# Fitting a minibinder to S-adenosylmethionine decarboxylase

A short helical stretch and its neighbouring loops form a patch of histidines, prolines and acidic side chains on bacterial S-adenosylmethionine decarboxylase proenzyme. This is the surface that a 78-residue helical minibinder covers.

Target sequence: MTKALGKHLIAELWVREPHLLNDLELVRDTLLAASKCGGFTVLDLSSHTFSPHGVTAVVLLSESHMSIHTWPEHGYAAVDIFTCGGSPRKALEEIERRLDVDRMEVRELDRGLLGQAPARPPHSDRDRRVDLSRAV

Starting binder: SLLRRMRVGLEYARTMAEMLGFAPAQRQLIADYEAFYLDFERLARAGEADEGVLEETRRRYRAYVARIDAIIRELQNQ

Predicted complex (target, then binder):
């Protein structure tokens, strides 16, 4: 049976306090903590703040990568977690906790489907979408 | 920490006020928030922020954040 080489979580995050998405140190610390919770090995972390607002950060992992791009003016962040090991869902849960996420939608994709029959649509686990709306 | 969250929020509000062109009343809200931040900073440095002060500070902080975010959303639709 075909096994995927990796798993890619693509997450949409909406946060309660939009200005936190403009805090470079919080975003960097969040990705490092998420890496630990996911059982990943961090090789490098690159980050950048944009004028007038917005943060991008990318963690290079032995297991591939994680990235975040923030739009504080929309209270929104885009998170990618691509790994060949560990627990990407535990990593995403830590990001959710540290950024005080109000609502989250997650899509999960298998990557590297070797031996897959040709001409098939890419497999995705759209049943794993999560709505984390919270009373405030 | 609460103090850091308040400071980051104030810095962000100032940036958005310049970019979006806040009206005088809207700028006064930021000035009120700054005064509130500075008062709490003084109490926190003096070790005078008891649980009651912290609870009230969190409540007011959240109110400022909500009001400023509402202004930002309104102006972005212009």
């Amino acid at each position: 049976m075909t096994k995927a080489l990796g798993k890619h979580l693509i997450a949409e995050l909406w946060v309660r306090e939009p200005h936190l998405l403009n805090d470079l140190e919080l975003v960097r610390d969040t990705l490092l903590a998420a890496s630990k919770c996911g059982g990943f090995t961090v090789l490098d972390l690159s980050s950048h703040t944009f004028s007038p607002h917005g943060v991008t950060a990318v963690v290079l992992l032995s297991e591939s990568h994680m990235s975040i791009h923030t739009w504080p003016e929309h209270g929104y962040a885009a998170v990618d977690i691509f790994t060949c090991g560990g627990s990407p869902r535990k990593a995403l849960e830590e990001i959710e906790r540290r950024l005080d996420v109000d609502r989250m939608e997650v899509r999960e994709l298998d990557r590297g489907l070797l031996g897959q029959a040709p001409a098939r649509p890419p497999h995705s686990d759209r049943d794993r979408r999560v709505d984390l709306s919270r009373a405030v | 920490s609460l103090l850091r969250r308040m400071r980051v929020g104030l810095e962000y509000a100032r940036t958005m006020a310049e970019m979006l062109g806040f009206a005088p009343a809207q700028r006064q809200l930021i000035a009120d928030y700054e005064a509130f931040y500075l008062d709490f900073e003084r109490l926190a440095r003096a070790g005078e922020a008891d649980e009651g002060v912290l609870e009230e500070t969190r409540r007011r902080y959240r109110a400022y954040v909500a009001r400023i975010d509402a202004i930002i959303r309104e102006l972005q639709n212009q």

Every structure here, and every verdict on whether binding rises or falls, comes from computation rather than measurement. Edits are always to the binder, and each design is made from the running best, initially the starting binder.

## Helix 1 and its neighbours

Binder Y12 rests against target H19, N22 and P72 and hydrogen-bonds to the backbone of P72 and E73, while binder M19 lies against target P52 and H53. Is Y12F/M19E worth synthesizing for tighter binding?

Likely yes: predicted binding improves, and this becomes the running best. F12 gives up the hydrogen bonds but adds target H53 to its contacts, and E19 hydrogen-bonds to that same histidine. Binder M16 and Q76 now reach target E73. Better engagement of these loops may explain the gain, though neither edit can be credited alone.

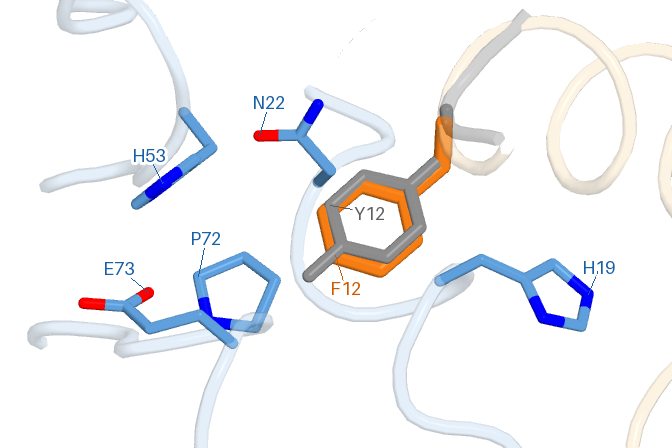
Y12F, with the old side chain gray, the new one orange, and target H19, N22, H53, P72 and E73 blue. These views use one predicted model apiece and draw its polar contacts as dashes; the text goes by what most predictions agree on, which may be fewer bonds.

Binder F12 now touches target H19, N22, H53 and P72, while Y61, on binder helix 3, leans on target E17 and H19 and hydrogen-bonds to both. Would F12W/Y61L make a stronger or weaker binder?

Much weaker, by prediction. W12 extends to target E73, but L61 makes no lasting contact, and binder R5 and V8 let go of target H19. Losing the tyrosine plausibly outweighs anything the larger ring adds.

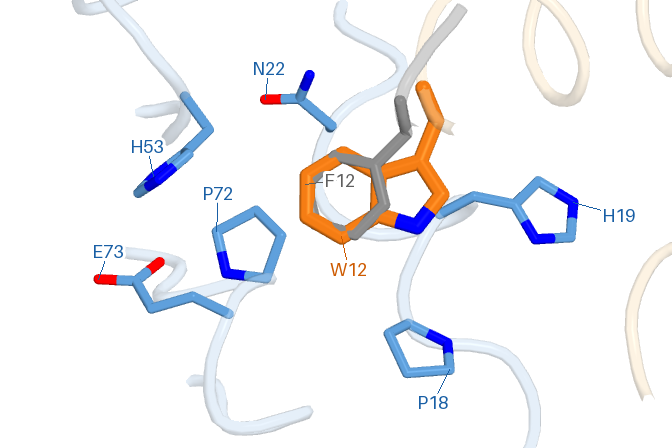
F12W among target P18, H19, N22, H53, P72 and E73.

Binder R5 lies against target L20 and makes a backbone hydrogen bond with H19. How does R5L affect the thermodynamic favourability of binding?

Computed favourability drops sharply. L5 only grazes target H19, L20 and D23, and new salt bridges from binder R4 and R62 to target E25 and E17, respectively, do not compensate. Arginine's reach and charge probably suit this acidic neighbourhood.

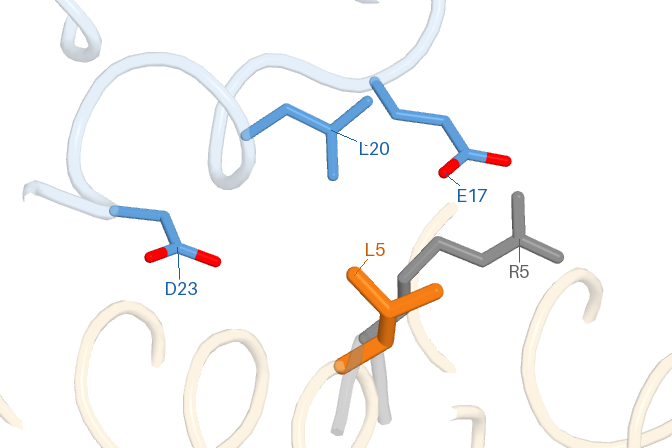
R5L beside target E17, L20 and D23.

Binder E19 hydrogen-bonds to target H53, and V65 on helix 3 touches target H19. Following E19N/V65K, how does the binder compare with the running best?

It is predicted to bind far worse, and its placement is too uncertain to read contacts from. Asparagine may fall short of target H53, or lysine may fit badly where a compact nonpolar group sat.

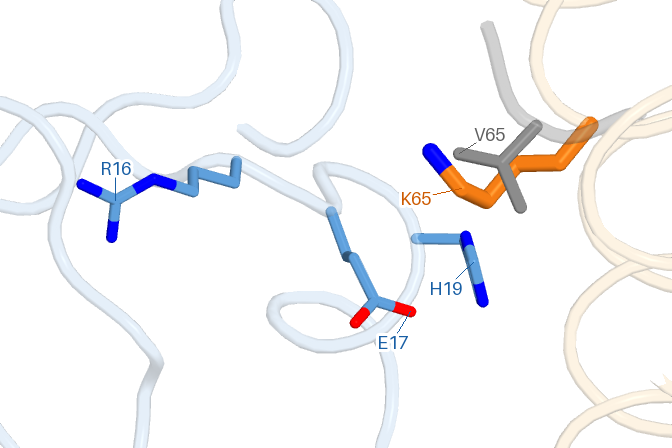
V65K near target R16, E17 and H19.

## Around target H19 and D23

Binder Y61 offers both a ring and a hydrogen-bonding hydroxyl to target E17 and H19. Is Y61F worth making if the goal is tighter binding?

No, it is expected to bind far worse. F61 still touches target H19 but loses E17 and the hydrogen bonds, while binder R5 and V8 also shed contacts. Since only the hydroxyl is removed, that group probably helps seat the whole binder.

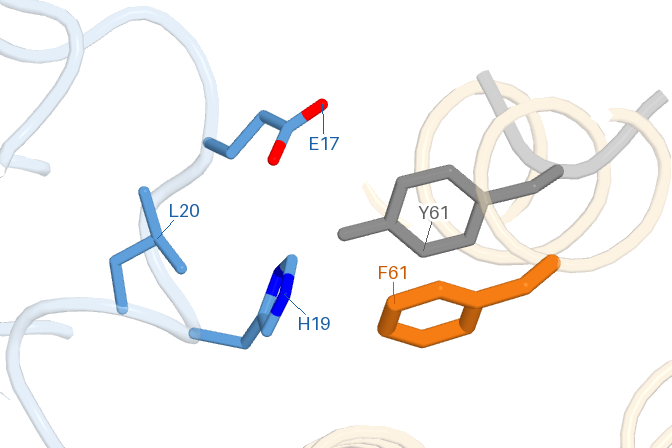
Y61F with target E17, H19 and L20.

Binder R4, early in helix 1, forms a salt bridge with target D23. Would you call the R4N variant stronger or weaker?

Weaker, in the model. N4 hydrogen-bonds to target D23, and binder R5 loses its backbone bond with target H19. A neutral amide seems a poor substitute for a positive charge here.

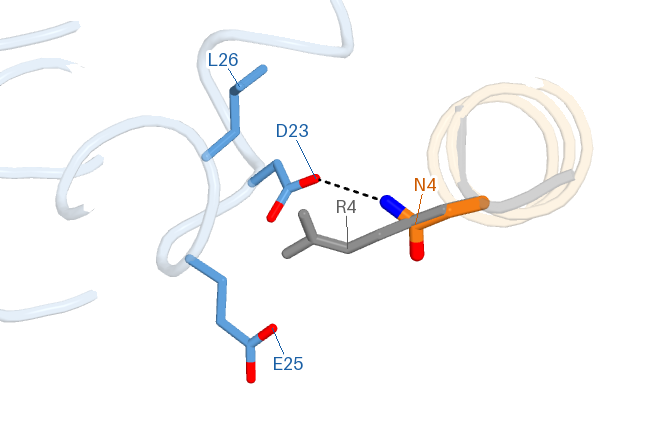
R4N near target D23, E25 and L26.

Binder G9, on helix 1, scarcely reaches target H19. What does G9L do to the favourability of binding?

Predicted favourability rises, and G9L joins the running best. L9 settles against target H19, binder V8 gains target L20, and binder R4 forms a salt bridge with target E25, although R5 loses its backbone bond. Leucine probably fills empty space, and it also favours a helix more than glycine does.

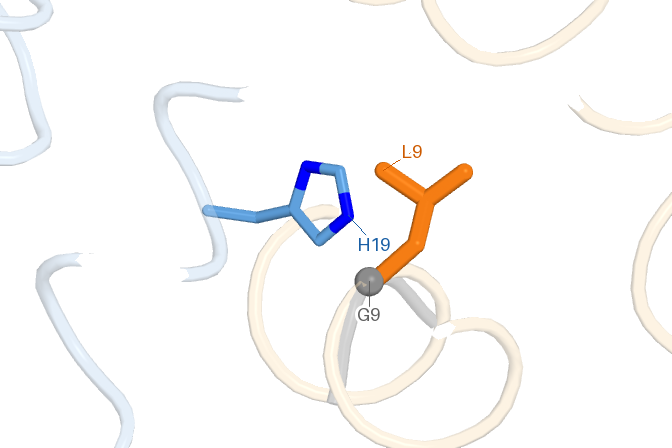
G9L beside target H19.

Binder L9 now covers target H19, whereas R59 on helix 3 has no lasting target contact. After L9F/R59E, how does binding compare with the running best?

It is computed to be far worse. F9 still meets target H19 and E59 stays out of contact, but binder V8 and Y61 lose their packing against target L20 and E17, respectively. The ring may crowd its neighbours, or the charge reversal may repel the acidic target.

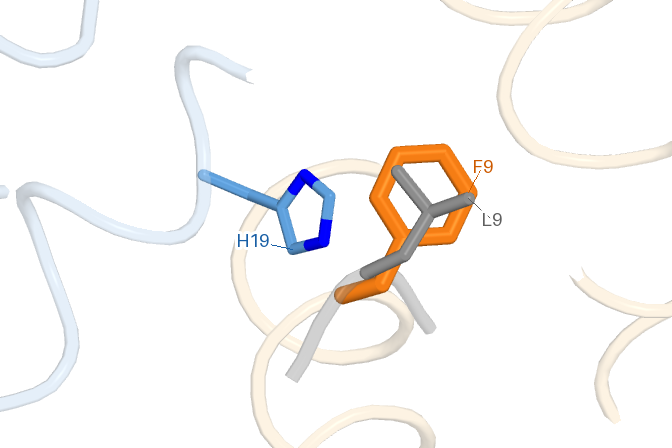
L9F beside target H19.

## Beside the target's prolines

Binder E11 on helix 1 has no stable target partner, and D69 on helix 3 just brushes target P18. Does E11Q/D69N merit synthesis as a tighter binder?

Probably so: modelled binding improves, and both edits carry forward. N69 rests against target P18, Q11 remains out of contact, and binder R4 loses its packing with target E25. Each edit removes a negative charge, which may ease repulsion, but their shares cannot be separated.

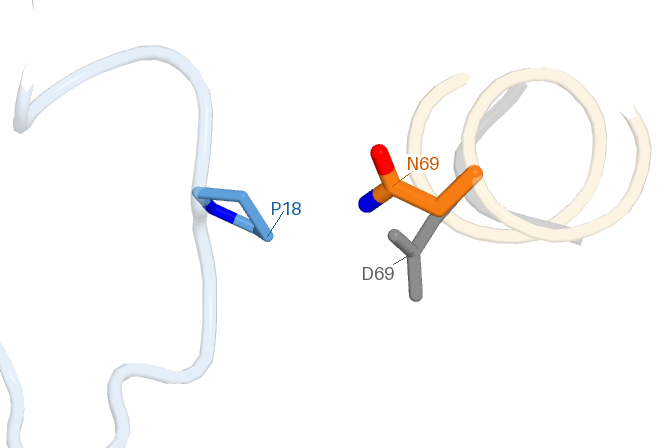
D69N next to target P18.

Binder F12 sits among target H19, N22, H53 and P72, and T15, a turn along, touches target P52. Would F12Y/T15V strengthen or weaken the binder?

It is predicted to weaken it. Y12 regains hydrogen bonds to the target backbone at P72 and E73 but loses H53, while V15 keeps P52. The bonds may not repay the cost of stripping water from the hydroxyl, though valine could also be responsible.

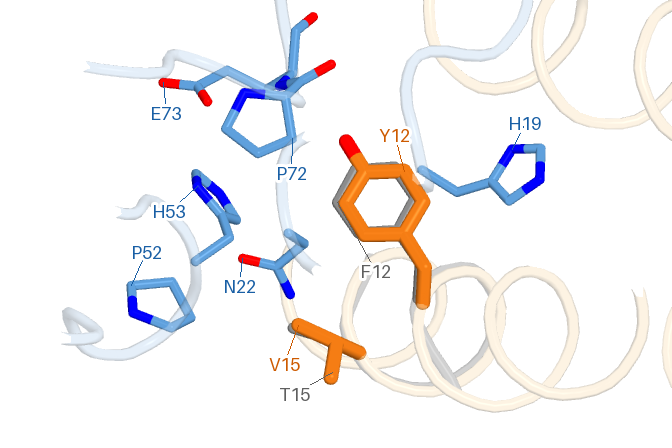
F12Y/T15V with target H19, N22, P52, H53, P72 and E73.

Binder N69 lies against target P18. How does the favourability of binding respond to N69E?

It goes down in the prediction. E69 still touches P18, so the contacts do not explain the loss. Restoring negative charge near an acidic surface is a plausible cause, consistent with the earlier gain when aspartate was replaced.

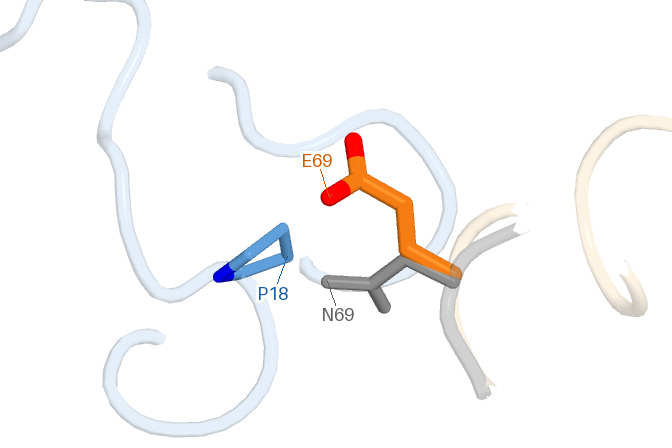
N69E next to target P18.

## Across helices 1 and 3

Binder L9 contacts target H19, and Q76, late in helix 3, hydrogen-bonds to the backbone of target E73. Where does L9I/Q76L stand against the running best?

Its predicted binding is far worse, with no reliable bound arrangement. Leucine cannot make glutamine's side-chain hydrogen bond, and isoleucine, branched close to the backbone, may fit poorly against target H19. Either could matter.

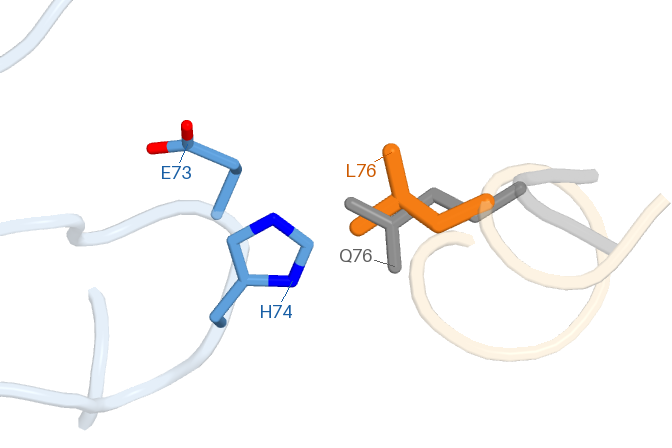
Q76L laid onto the earlier design's pose, near target E73 and H74.

In the running best, binder R5 forms a salt bridge with target E17 and touches L20, while binder L9 meets target H19. Is R5K/L9E worth synthesizing to tighten binding?

No, it is expected to bind far worse, and the model cannot place it with confidence. Lysine keeps the charge but lacks arginine's broad hydrogen-bonding tip, and glutamate puts an acid at a nonpolar contact, so both are suspects.

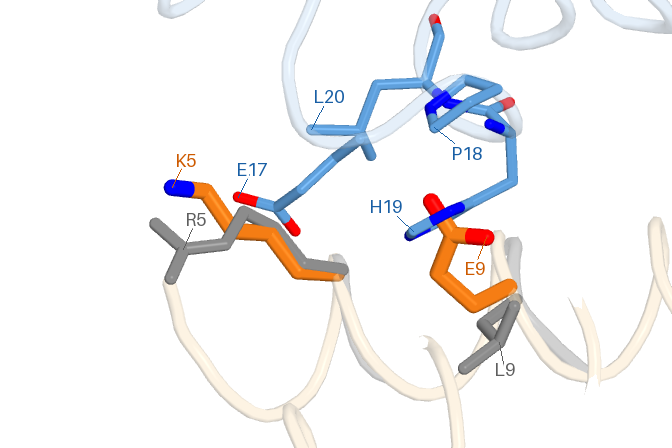
R5K/L9E laid onto the earlier design's pose, with target E17, P18, H19 and L20.

Binder F12 spans target H19, N22, H53 and P72, and binder Y61 hydrogen-bonds to target E17 and H19. Is the F12N/Y61T design stronger or weaker?

Much weaker, according to the prediction, which settles on no trustworthy complex. Small polar side chains probably cannot cover the surface that the two rings do.

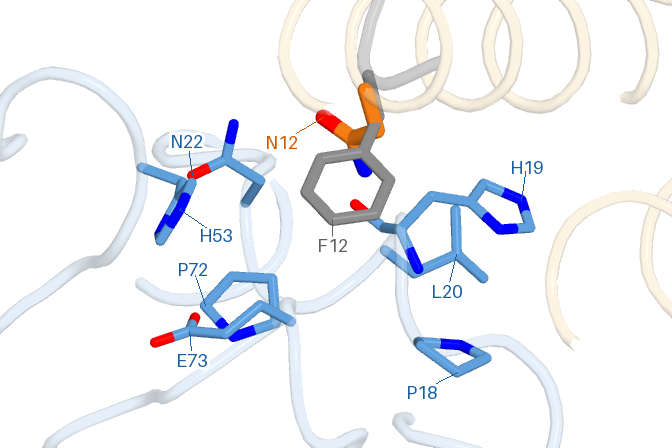
F12N laid onto the earlier design's pose, among target H19, N22, H53 and P72.

Binder V8 nestles among target H19, L20 and D23, a turn from where F12 meets target H19 and the loops. How is the favourability of binding affected by V8Y/F12S?

Computed favourability falls steeply, and the binder's position becomes uncertain. Tyrosine may be too bulky for valine's place, while serine probably leaves a hollow where the ring was.

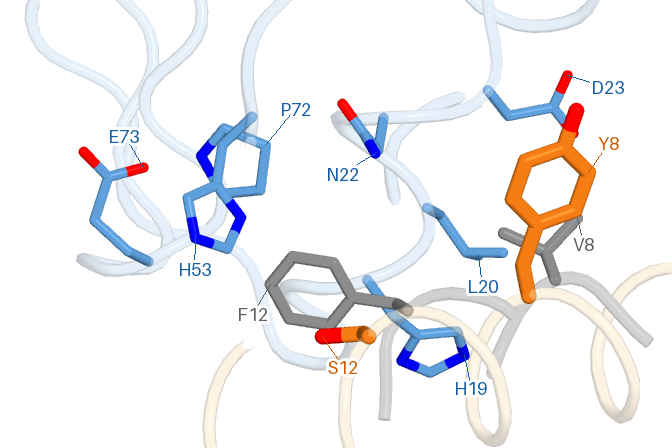
V8Y/F12S with target H19, L20, N22, D23, H53 and P72.

Binder Y61 hydrogen-bonds to target E17 and H19, whereas nearby Y64 makes no persistent target contact. Following Y61L/Y64F, how does the binder compare with the running best?

It is modelled to bind far worse. Neither new residue holds the target, binder R5 and V8 lose target L20, and V8 also loses H19, although binder R4 gains packing with target E25. Given the Y61F result, losing Y61 is the likelier cause.

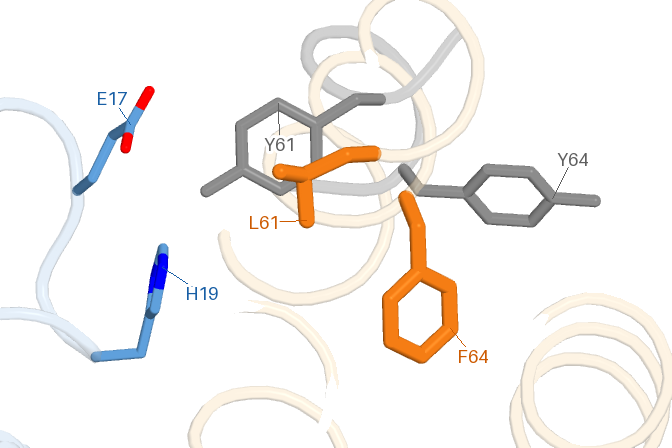
Y61L/Y64F with target E17 and H19.

Binder M16 on helix 1 rests against target E73, while G52 on helix 3 has no regular target contact. Would M16Q/G52A be worth making for tighter binding?

No, predicted binding is worse. Q16 trades target E73 for a hydrogen bond to H53, binder E19 gains target P52, and A52 stays out of contact. Methionine's nonpolar packing may be worth more than the new bond, though the edits are not tested apart.

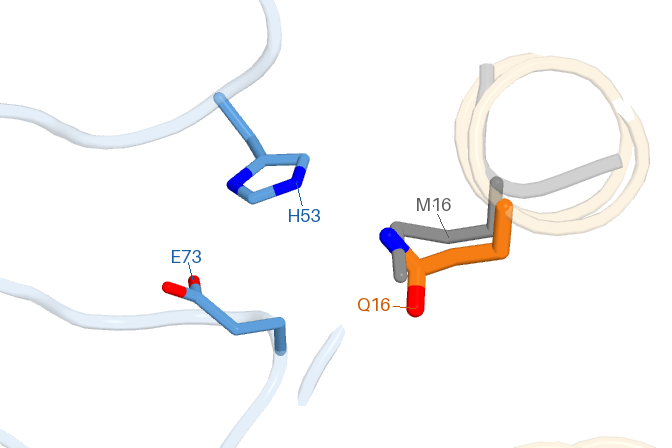
M16Q with target H53 and E73.

## The whole interface

The best design overall carries G9L/E11Q/Y12F/M19E/D69N. It is predicted to bind far better than the start, with a confidently modelled interface.

Final binder: SLLRRMRVLLQFARTMAEELGFAPAQRQLIADYEAFYLDFERLARAGEADEGVLEETRRRYRAYVARINAIIRELQNQ

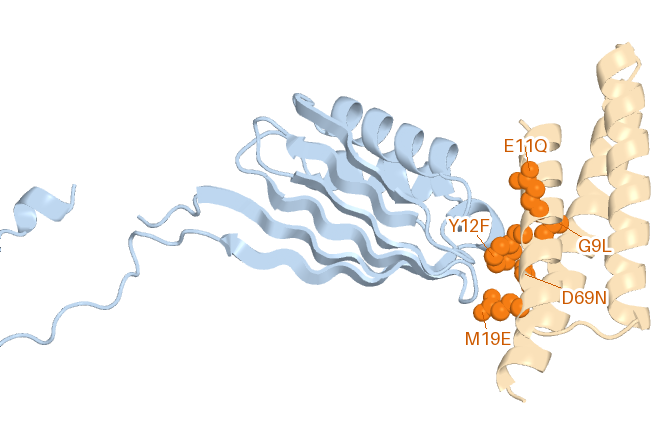
The final complex, with the target pale blue, the binder pale orange, and side chains that differ from the start as orange spheres.

The predictions favour a binder that surrounds target H19 with nonpolar side chains: V8, L9, F12 and V65. Single edits support leucine over glycine at binder position 9, tyrosine with its hydroxyl at 61 for target E17 and H19, and arginines at 4 and 5 facing target D23 and E17. Toward the target's H53 and E73 loops, the favoured binder residues are F12, M16, E19 and Q76, although that evidence comes from paired edits.

The predictions also favour a neutral amide over an acid at binder position 69, beside target P18. They argue against removing the arginines or the hydroxyl of Y61 and, less certainly, against rings at 8 or 9, charges at 9 or 65, and small polar side chains at 12.